# Designing a nanobody against an OB-fold protein

The target was an OB-fold nucleic acid binding protein from Naumannella halotolerans.

Target sequence: MVTGVITRLAEKRTDHDEPWAIMEITDETGAIDVLVFPLAHARTQWNGLASGARVQVFGNVSDRPDAVPEIAAKAVSSRLPEESEGRKDA

Starting nanobody, numbered sequentially along the chain: QVQLVESGGGLVQPRGSLRLSCAASGFDFARYIMSWYRQAPGKEREMVSTIYSGTGGTNYSDSVKGRFTISRDNAKNTVYLHMNSLKPEDTAVYYCNADYFNDNPWGQGTQVTVSS

Computed backbone of the complex, before any changes:
């Protein structure tokens, strides 16, 4: 499972007109691309999932020697900020 | 100066083989999903094969499954289409396409002609 902020999102179609998506998620250590193929796409609640949204991604990380690491998502969900302890300013 | 340059097209006899290459420059090739499309005279352009970034997963149109193989070499910024058991209906201009978010460049195409 990987968490971060969506920094890019594009909707795509397969050659069979099935929707899917590619996104980039970013945290303090870097960024990773996430591919949300049609099955995972259909299961995802996309409302509120846009650039700037905080998400968690469950899926397989591809770490082939000749490729940039990326995630084939099985699940994507919004991640609300951890509870605020109220009065923290900083 | 994003460029995709196809090569390897030509005239071939039925049941022959060809290898197409598409050399890419001006972008981070390893992040792009790479595809081959083709357009025969009088027909709409159609997807032939796709190879995904990262996983290297492949997809093929039904008309070419078992005969064509897509591959990529990220060190050379090149995608290939190995075409075996060619048929006259494979005659078309073959185009290389790259896709990453909203960046979707096309090559100029290479002609493949399978004589009947």
């Amino acid at each position: 499972m990987v968490t971060g902020v969506i920094t890019r999102l594009a909707e795509k179609r397969t050659d069979h007109d099935e929707p899917w998506a590619i996104m980039e998620i970013t945290d303090e250590t870097g960024a990773i691309d996430v591919l949300v193929f049609p099955l995972a796409h259909a299961r995802t609640q996309w409302n509120g999932l846009a650039s700037g949204a905080r998400v968690q991604v469950f899926g397989n990380v591809s770490d082939r020697p000749d490729a940039v690491p990326e995630i084939a998502a099985k699940a994507v969900s919004s991640r609300l900020p951890e509870e605020s302890e109220g009065r923290k300013d900083a | 100066q994003v460029q995709l340059v196809e090569s390897g097209g030509g005239l071939v006899q039925p049941r022959g083989s060809l290898r197409l290459s598409c050399a890419a420059s001006g972008f981070d090739f390893a992040r792009y999903i790479m595809s081959w499309y083709r357009q025969a005279p009088g027909k709409e352009r159609e997807m032939v094969s796709t190879i995904y970034s990262g996983t290297g997963g492949t997809n093929y149109s039904d008309s070419v499954k078992g005969r064509f193989t897509i591959s990529r070499d990220n060190a050379k910024n090149t995608v290939y289409l190995h075409m075996n058991s060619l048929k006259p209906e494979d005659t078309a201009v073959y185009y290389c396409n790259a896709d990453y978010f909203n960046d979707n460049p096309w090559g100029q195409g290479t002609q493949v002609t399978v004589s009947s």

All structures and outcomes here were computed, and none has been tested experimentally.

## CDR2 and CDR3 contacts

The first trial assessed isoleucine in place of Thr55, in the binder's CDR2, and the variant was predicted to outperform the starting design. Threonine had only grazed the target's Ser62, Arg64 and Glu70. Isoleucine rested against Asn60, Val61, Ser62 and Ala72, and its backbone formed a hydrogen bond with Glu70. The larger, nonpolar side chain probably filled this surface better, although the binder's framework residue Asn74 lost some contact with the target's Asp66. This design became the running best.

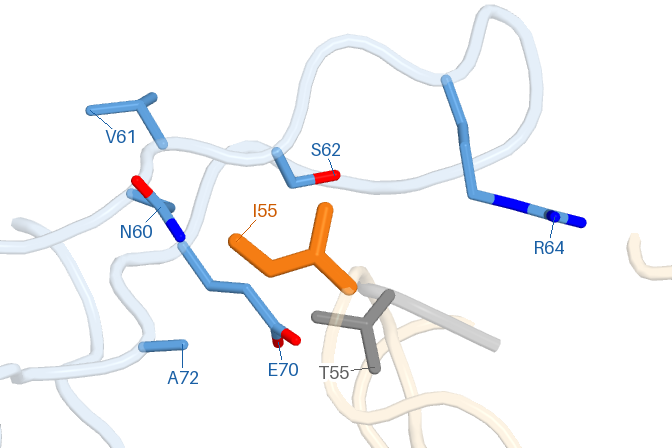
Isoleucine in place of Thr55 near Asn60, Val61, Ser62, Glu70 and Ala72, with the old side chain gray, the new one orange and target residues blue. Here and below, any dashes link polar atoms that lie close in one sampled model; the text counts only contacts that most of the models share.

With lysine in place of Asp99 in CDR3, predicted binding fell far below that of the running best. Aspartate had formed a salt bridge with the target's Lys12, whereas lysine found no lasting partner. Reversing the charge removed an attraction and probably introduced repulsion between the two lysines. Asp99 was retained.

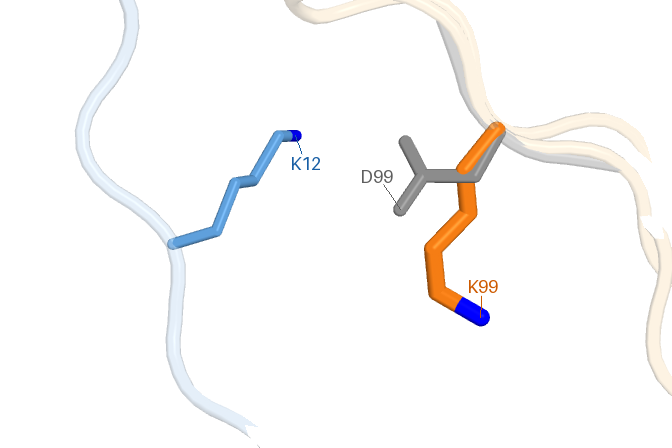
Lysine in place of Asp99, shown with the target's Lys12.

Phenylalanine in place of Tyr52, together with alanine in place of Ser53, was computed to be favorable. Tyrosine had touched the target's Phe37, while phenylalanine also reached Trp20 and Leu35, a hydrophobic patch that plausibly suited a ring without a hydroxyl. Alanine gave up serine's hydrogen bond to Glu70 and only brushed the target, while the binder's Ile55 gained contact with Glu70. Neither CDR2 substitution could be credited alone, and both passed into the running best.

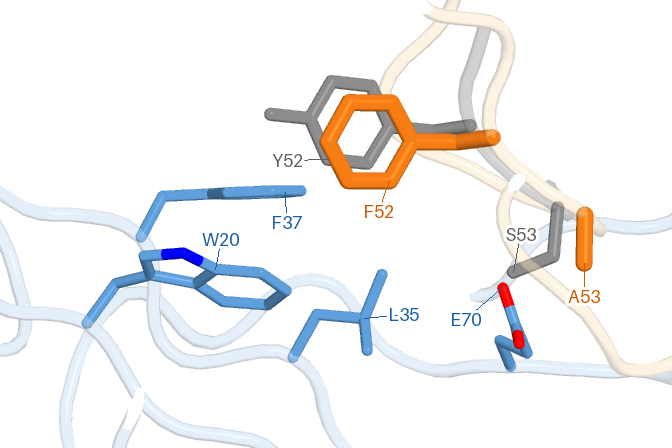
Phenylalanine in place of Tyr52 and alanine in place of Ser53, with the target's Trp20, Leu35, Phe37 and Glu70.

## The target's strands around Asp33 and Leu35

Owing to isoleucine in place of Arg31 in CDR1, the modelled complex weakened greatly. Arginine had formed a salt bridge with the target's Asp33 and lain against Val68. Isoleucine kept only the Val68 contact, which suggested that the charge pair was the valuable part. In CDR3, Phe101 gained contact with Asp33 and Tyr100 lost contact with Ile22. Arg31 stayed.

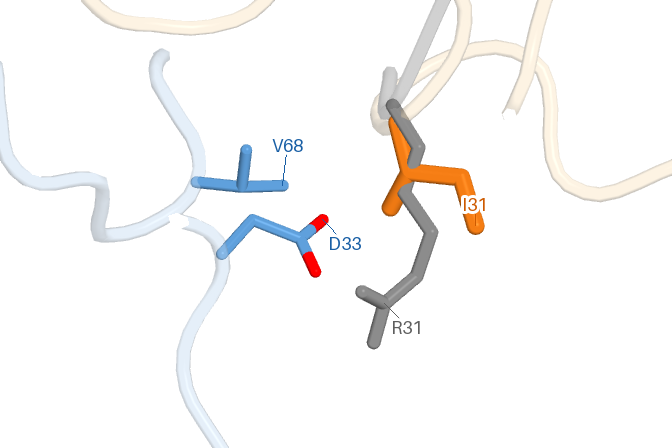
Isoleucine in place of Arg31, with the target's Asp33 and Val68.

With leucine in place of the binder's Phe52, the design was expected to bind less tightly than the running best. Leucine still touched the target's Phe37 but no longer reached Trp20 or Leu35. Elsewhere, the binder's Ile55 lost the target's Asn60, and Phe101 lost Ala10. Hydrophobicity alone seemed insufficient, with the broad, flat ring covering this patch better. Phe52 was kept.

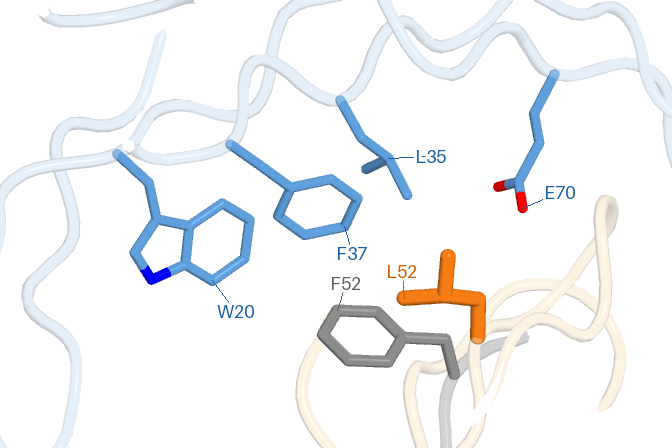
Leucine in place of Phe52, with the target's Trp20, Leu35, Phe37 and Glu70.

The next trial assessed glycine in place of Tyr100 in CDR3, and the variant was predicted to underperform the running best by a wide margin. Tyrosine had lain against the target's Ile22 and Asp33 and formed a hydrogen bond with Asp33. The glycine variant could not be placed reliably on the target. Removing the side chain, and perhaps loosening the loop, was the likely cause. The substitution was dropped.

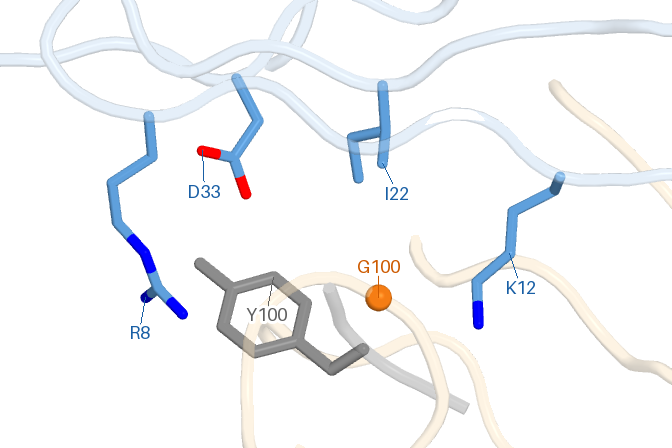
Glycine in place of Tyr100, with the target's Arg8, Lys12, Ile22 and Asp33.

## CDR2 and the target's loops

Arginine in place of the binder's Ile55 brought predicted binding down relative to the running best. Isoleucine had touched the target's Asn60, Ser62, Glu70 and Ala72, with a backbone hydrogen bond to Glu70. Arginine kept only Ser62 and formed no salt bridge with Glu70, though the binder's Asn74 regained its contact with Asp66. A long, charged side chain apparently fitted less well than a compact nonpolar one, and Ile55 remained.

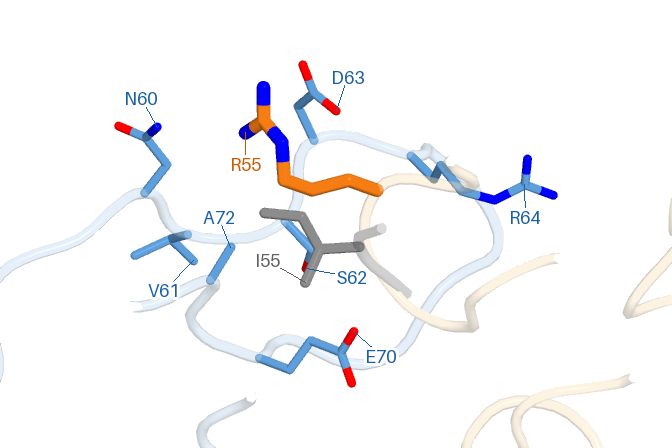
Arginine in place of Ile55, with target residues including Asn60, Ser62, Arg64, Glu70 and Ala72.

Lysine in place of Gly57 in CDR2 was computed to be favorable. Neither residue made steady contact with the target. The nearby Ile55 changed partners, however, gaining the target's Phe37 and leaving Asn60, Ser62 and Ala72. Replacing a flexible glycine may have altered how the loop sat, but the contacts did not clearly explain the gain. Lys57 joined the running best.

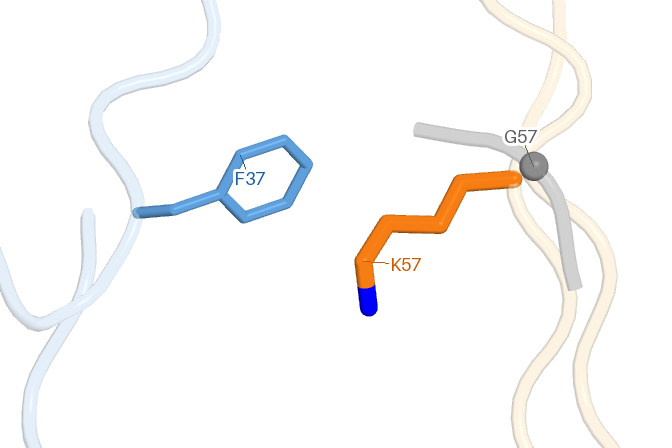
Lysine in place of Gly57, shown with the target's Phe37.

## Side chains across the CDR loops

Owing to phenylalanine in place of the binder's Tyr100, the predicted complex weakened. The ring still touched the target's Asp33, but the hydrogen bond to it and the contact with Ile22 were gone. A new salt bridge from the binder's Arg31 to the target's Glu24 did not make up the difference. Because these residues differ only by a hydroxyl, that group probably both bonded to Asp33 and positioned the ring. Tyr100 was retained.

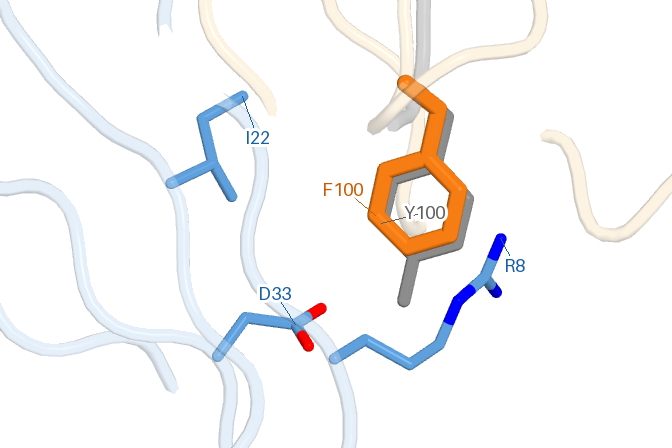
Phenylalanine in place of Tyr100, with the target's Arg8, Ile22 and Asp33.

With tyrosine in place of Arg31 and proline in place of Ile55, the binder was expected to bind far less tightly than the running best. No dependable binding arrangement emerged. Tyrosine could not reproduce arginine's salt bridge with the target's Asp33. Proline restricts the backbone and lacks an amide hydrogen, so it may have disrupted the hydrogen bond to Glu70, along with isoleucine's contacts with Leu35 and Phe37. Either substitution could have been responsible, and neither was kept.

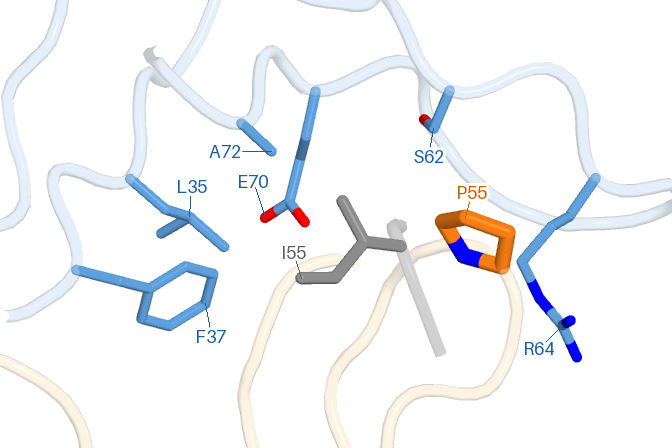
Proline in place of Ile55, with the variant laid onto the earlier design's pose near the target's Leu35, Phe37 and Glu70.

Alanine in place of Tyr100 and tryptophan in place of Phe101 were assessed together, and the variant was predicted to underperform the running best. Phenylalanine had spread across the target's Arg8, Leu9, Ala10, Ile22, Met23 and Glu24. Tryptophan covered much the same surface, losing Leu9 and adding Asp33. Alanine gave up tyrosine's contacts, while the backbone hydrogen bond to the target's Lys12 moved from binder position 101 to 100.

Elsewhere, the binder's Arg31 gained a salt bridge with Glu24 but left Val68, and its framework residue Met47 left Asp15. The larger ring may have partly filled in for the missing tyrosine, but the separate effects were unresolved. Both substitutions were discarded.

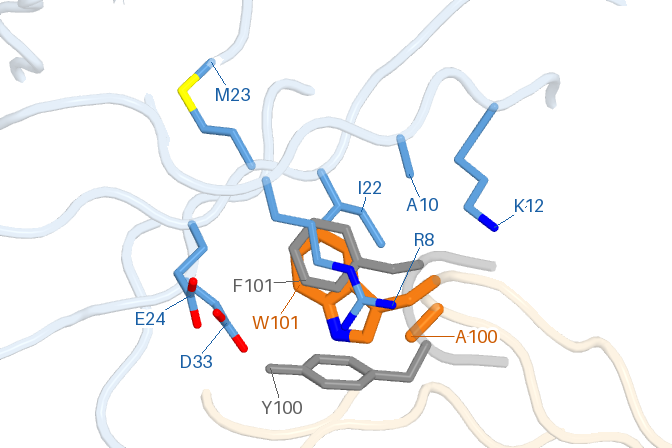
Alanine in place of Tyr100 and tryptophan in place of Phe101, with target residues including Arg8, Lys12, Ile22, Glu24 and Asp33.

Valine in place of the binder's Ile55 left predicted binding about level with the running best. Valine lost the target's Phe37 but kept Leu35 and Glu70, including the backbone hydrogen bond. Both side chains are nonpolar and branch close to the backbone, and that shared character seemed to matter more than isoleucine's extra carbon. With no clear gain, Ile55 stayed.

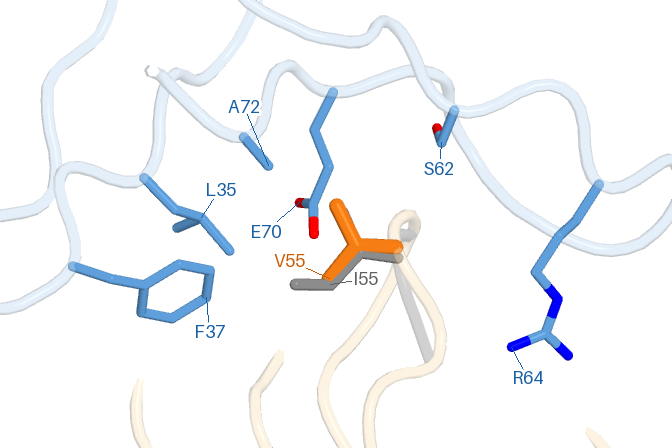
Valine in place of Ile55, with target residues including Leu35, Phe37 and Glu70.

Leucine in place of the binder's Phe101 was computed to be strongly unfavorable. Leucine kept the target's Arg8, Ala10 and Ile22 and the backbone hydrogen bond to Lys12, but lost Leu9, Met23 and Glu24. The neighboring Tyr100 also lost Ile22, although Arg31 gained a salt bridge with Glu24. An aromatic ring probably spanned these strands, and supported its neighbor, in a way the smaller side chain could not. Phe101 was kept.

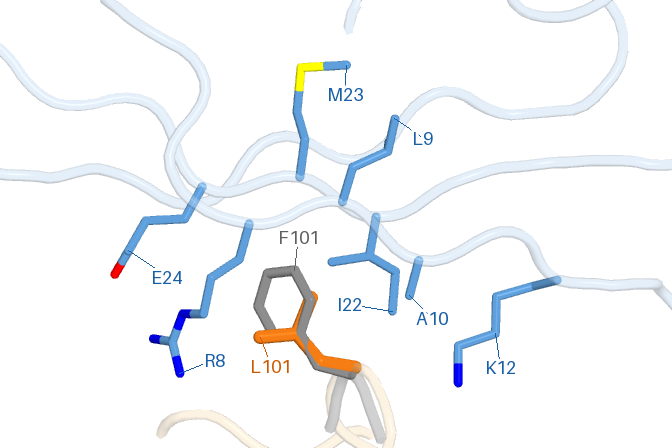
Leucine in place of Phe101, with the target's Arg8, Leu9, Ala10, Lys12, Ile22, Met23 and Glu24.

Owing to leucine in place of Gly54 in CDR2, the modelled complex weakened greatly. Glycine's backbone had formed a hydrogen bond with the target's Glu70, whereas the leucine variant had no reliable placement. There may have been no room for a side chain, or the turn may have needed backbone angles that glycine adopts most easily. Gly54 remained.

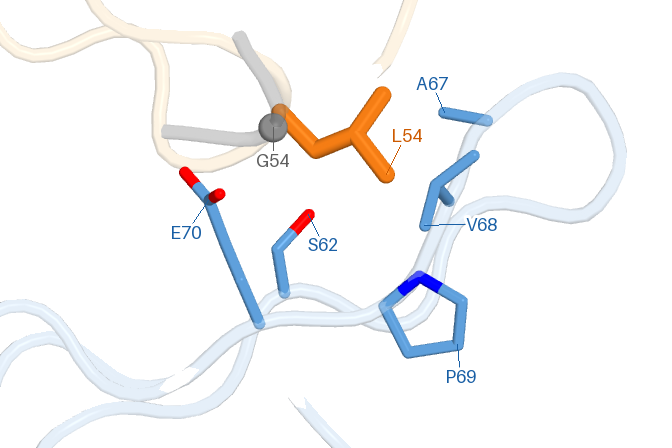
Leucine in place of Gly54, with the target's Ser62, Ala67, Val68, Pro69 and Glu70.

With leucine in place of Phe52 and glycine in place of Tyr100, the binder was expected to bind far less tightly than the running best. Its position on the target became uncertain. The pair removed the ring lying against the target's Trp20, Leu35 and Phe37, as well as the one against Ile22 and Asp33. Each substitution had already been unfavorable alone, and combining them brought no rescue. Neither was adopted.

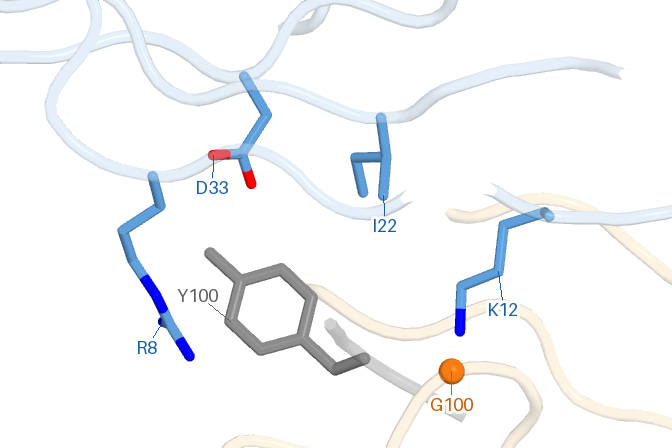
Glycine in place of Tyr100, with the variant laid onto the earlier design's pose near the target's Arg8, Lys12, Ile22 and Asp33.

Lysine in place of Ala53 and tryptophan in place of Phe101 were assessed together, and the variant was predicted to underperform the running best severely. No trustworthy complex was obtained. Alanine had only skimmed the target's Ala67 and Glu70, and lysine may have crowded that loop. Tryptophan, which had fitted beside Ala100, may have lacked room on the target's strands beside Tyr100. Neither had been tested alone, so the cause stayed open, and both were dropped.

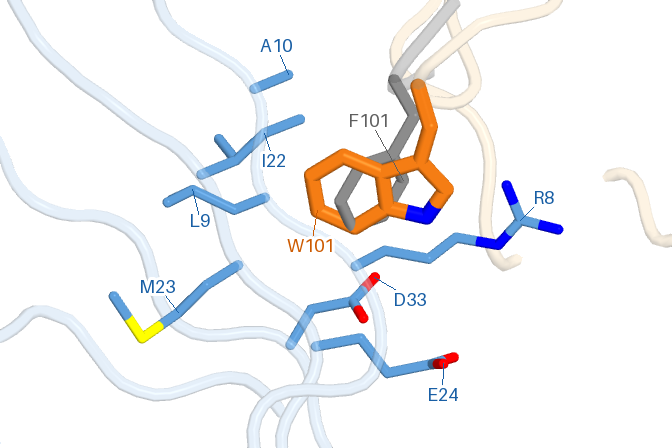
Tryptophan in place of Phe101, with target residues including Arg8, Ala10, Ile22, Glu24 and Asp33.

## What the predictions favored

The best design overall carried Phe52, Ala53, Ile55 and Lys57, all in CDR2. It was predicted to be far better than the starting nanobody, and its interface was modelled with confidence.

Its sequence: QVQLVESGGGLVQPRGSLRLSCAASGFDFARYIMSWYRQAPGKEREMVSTIFAGIGKTNYSDSVKGRFTISRDNAKNTVYLHMNSLKPEDTAVYYCNADYFNDNPWGQGTQVTVSS

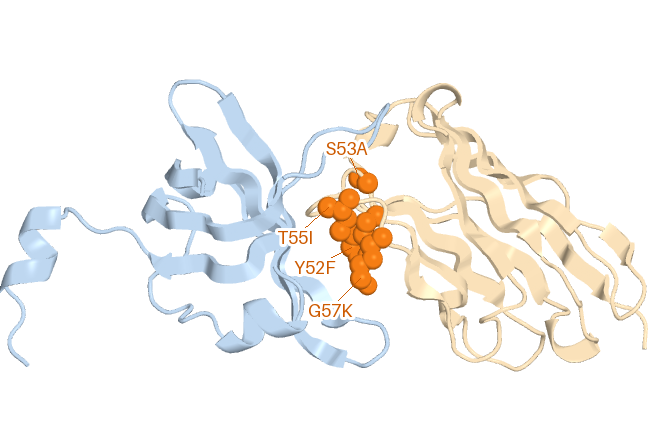
The whole final complex, with the target pale blue, the binder pale orange and the side chains that differ from the start as orange spheres.

The predictions favored complementary charges, with the binder's Arg31 facing the target's Asp33 and its Asp99 facing Lys12. They also favored aromatic rings on the binder: Phe52 against Trp20, Leu35 and Phe37, Tyr100 with its hydroxyl available to Asp33, and Phe101 across the strands bearing Ala10 and Ile22. Near the target's Glu70, they favored glycine at binder position 54 and a branched nonpolar residue, isoleucine or valine, at 55. Ala53 was supported only alongside Phe52, and Lys57 appeared to help indirectly.

The substitutions to avoid, on these predictions, were those that removed or reversed the paired charges, traded the rings for smaller side chains, took the hydroxyl from Tyr100, added bulk at position 54 or put a long, charged side chain at 55.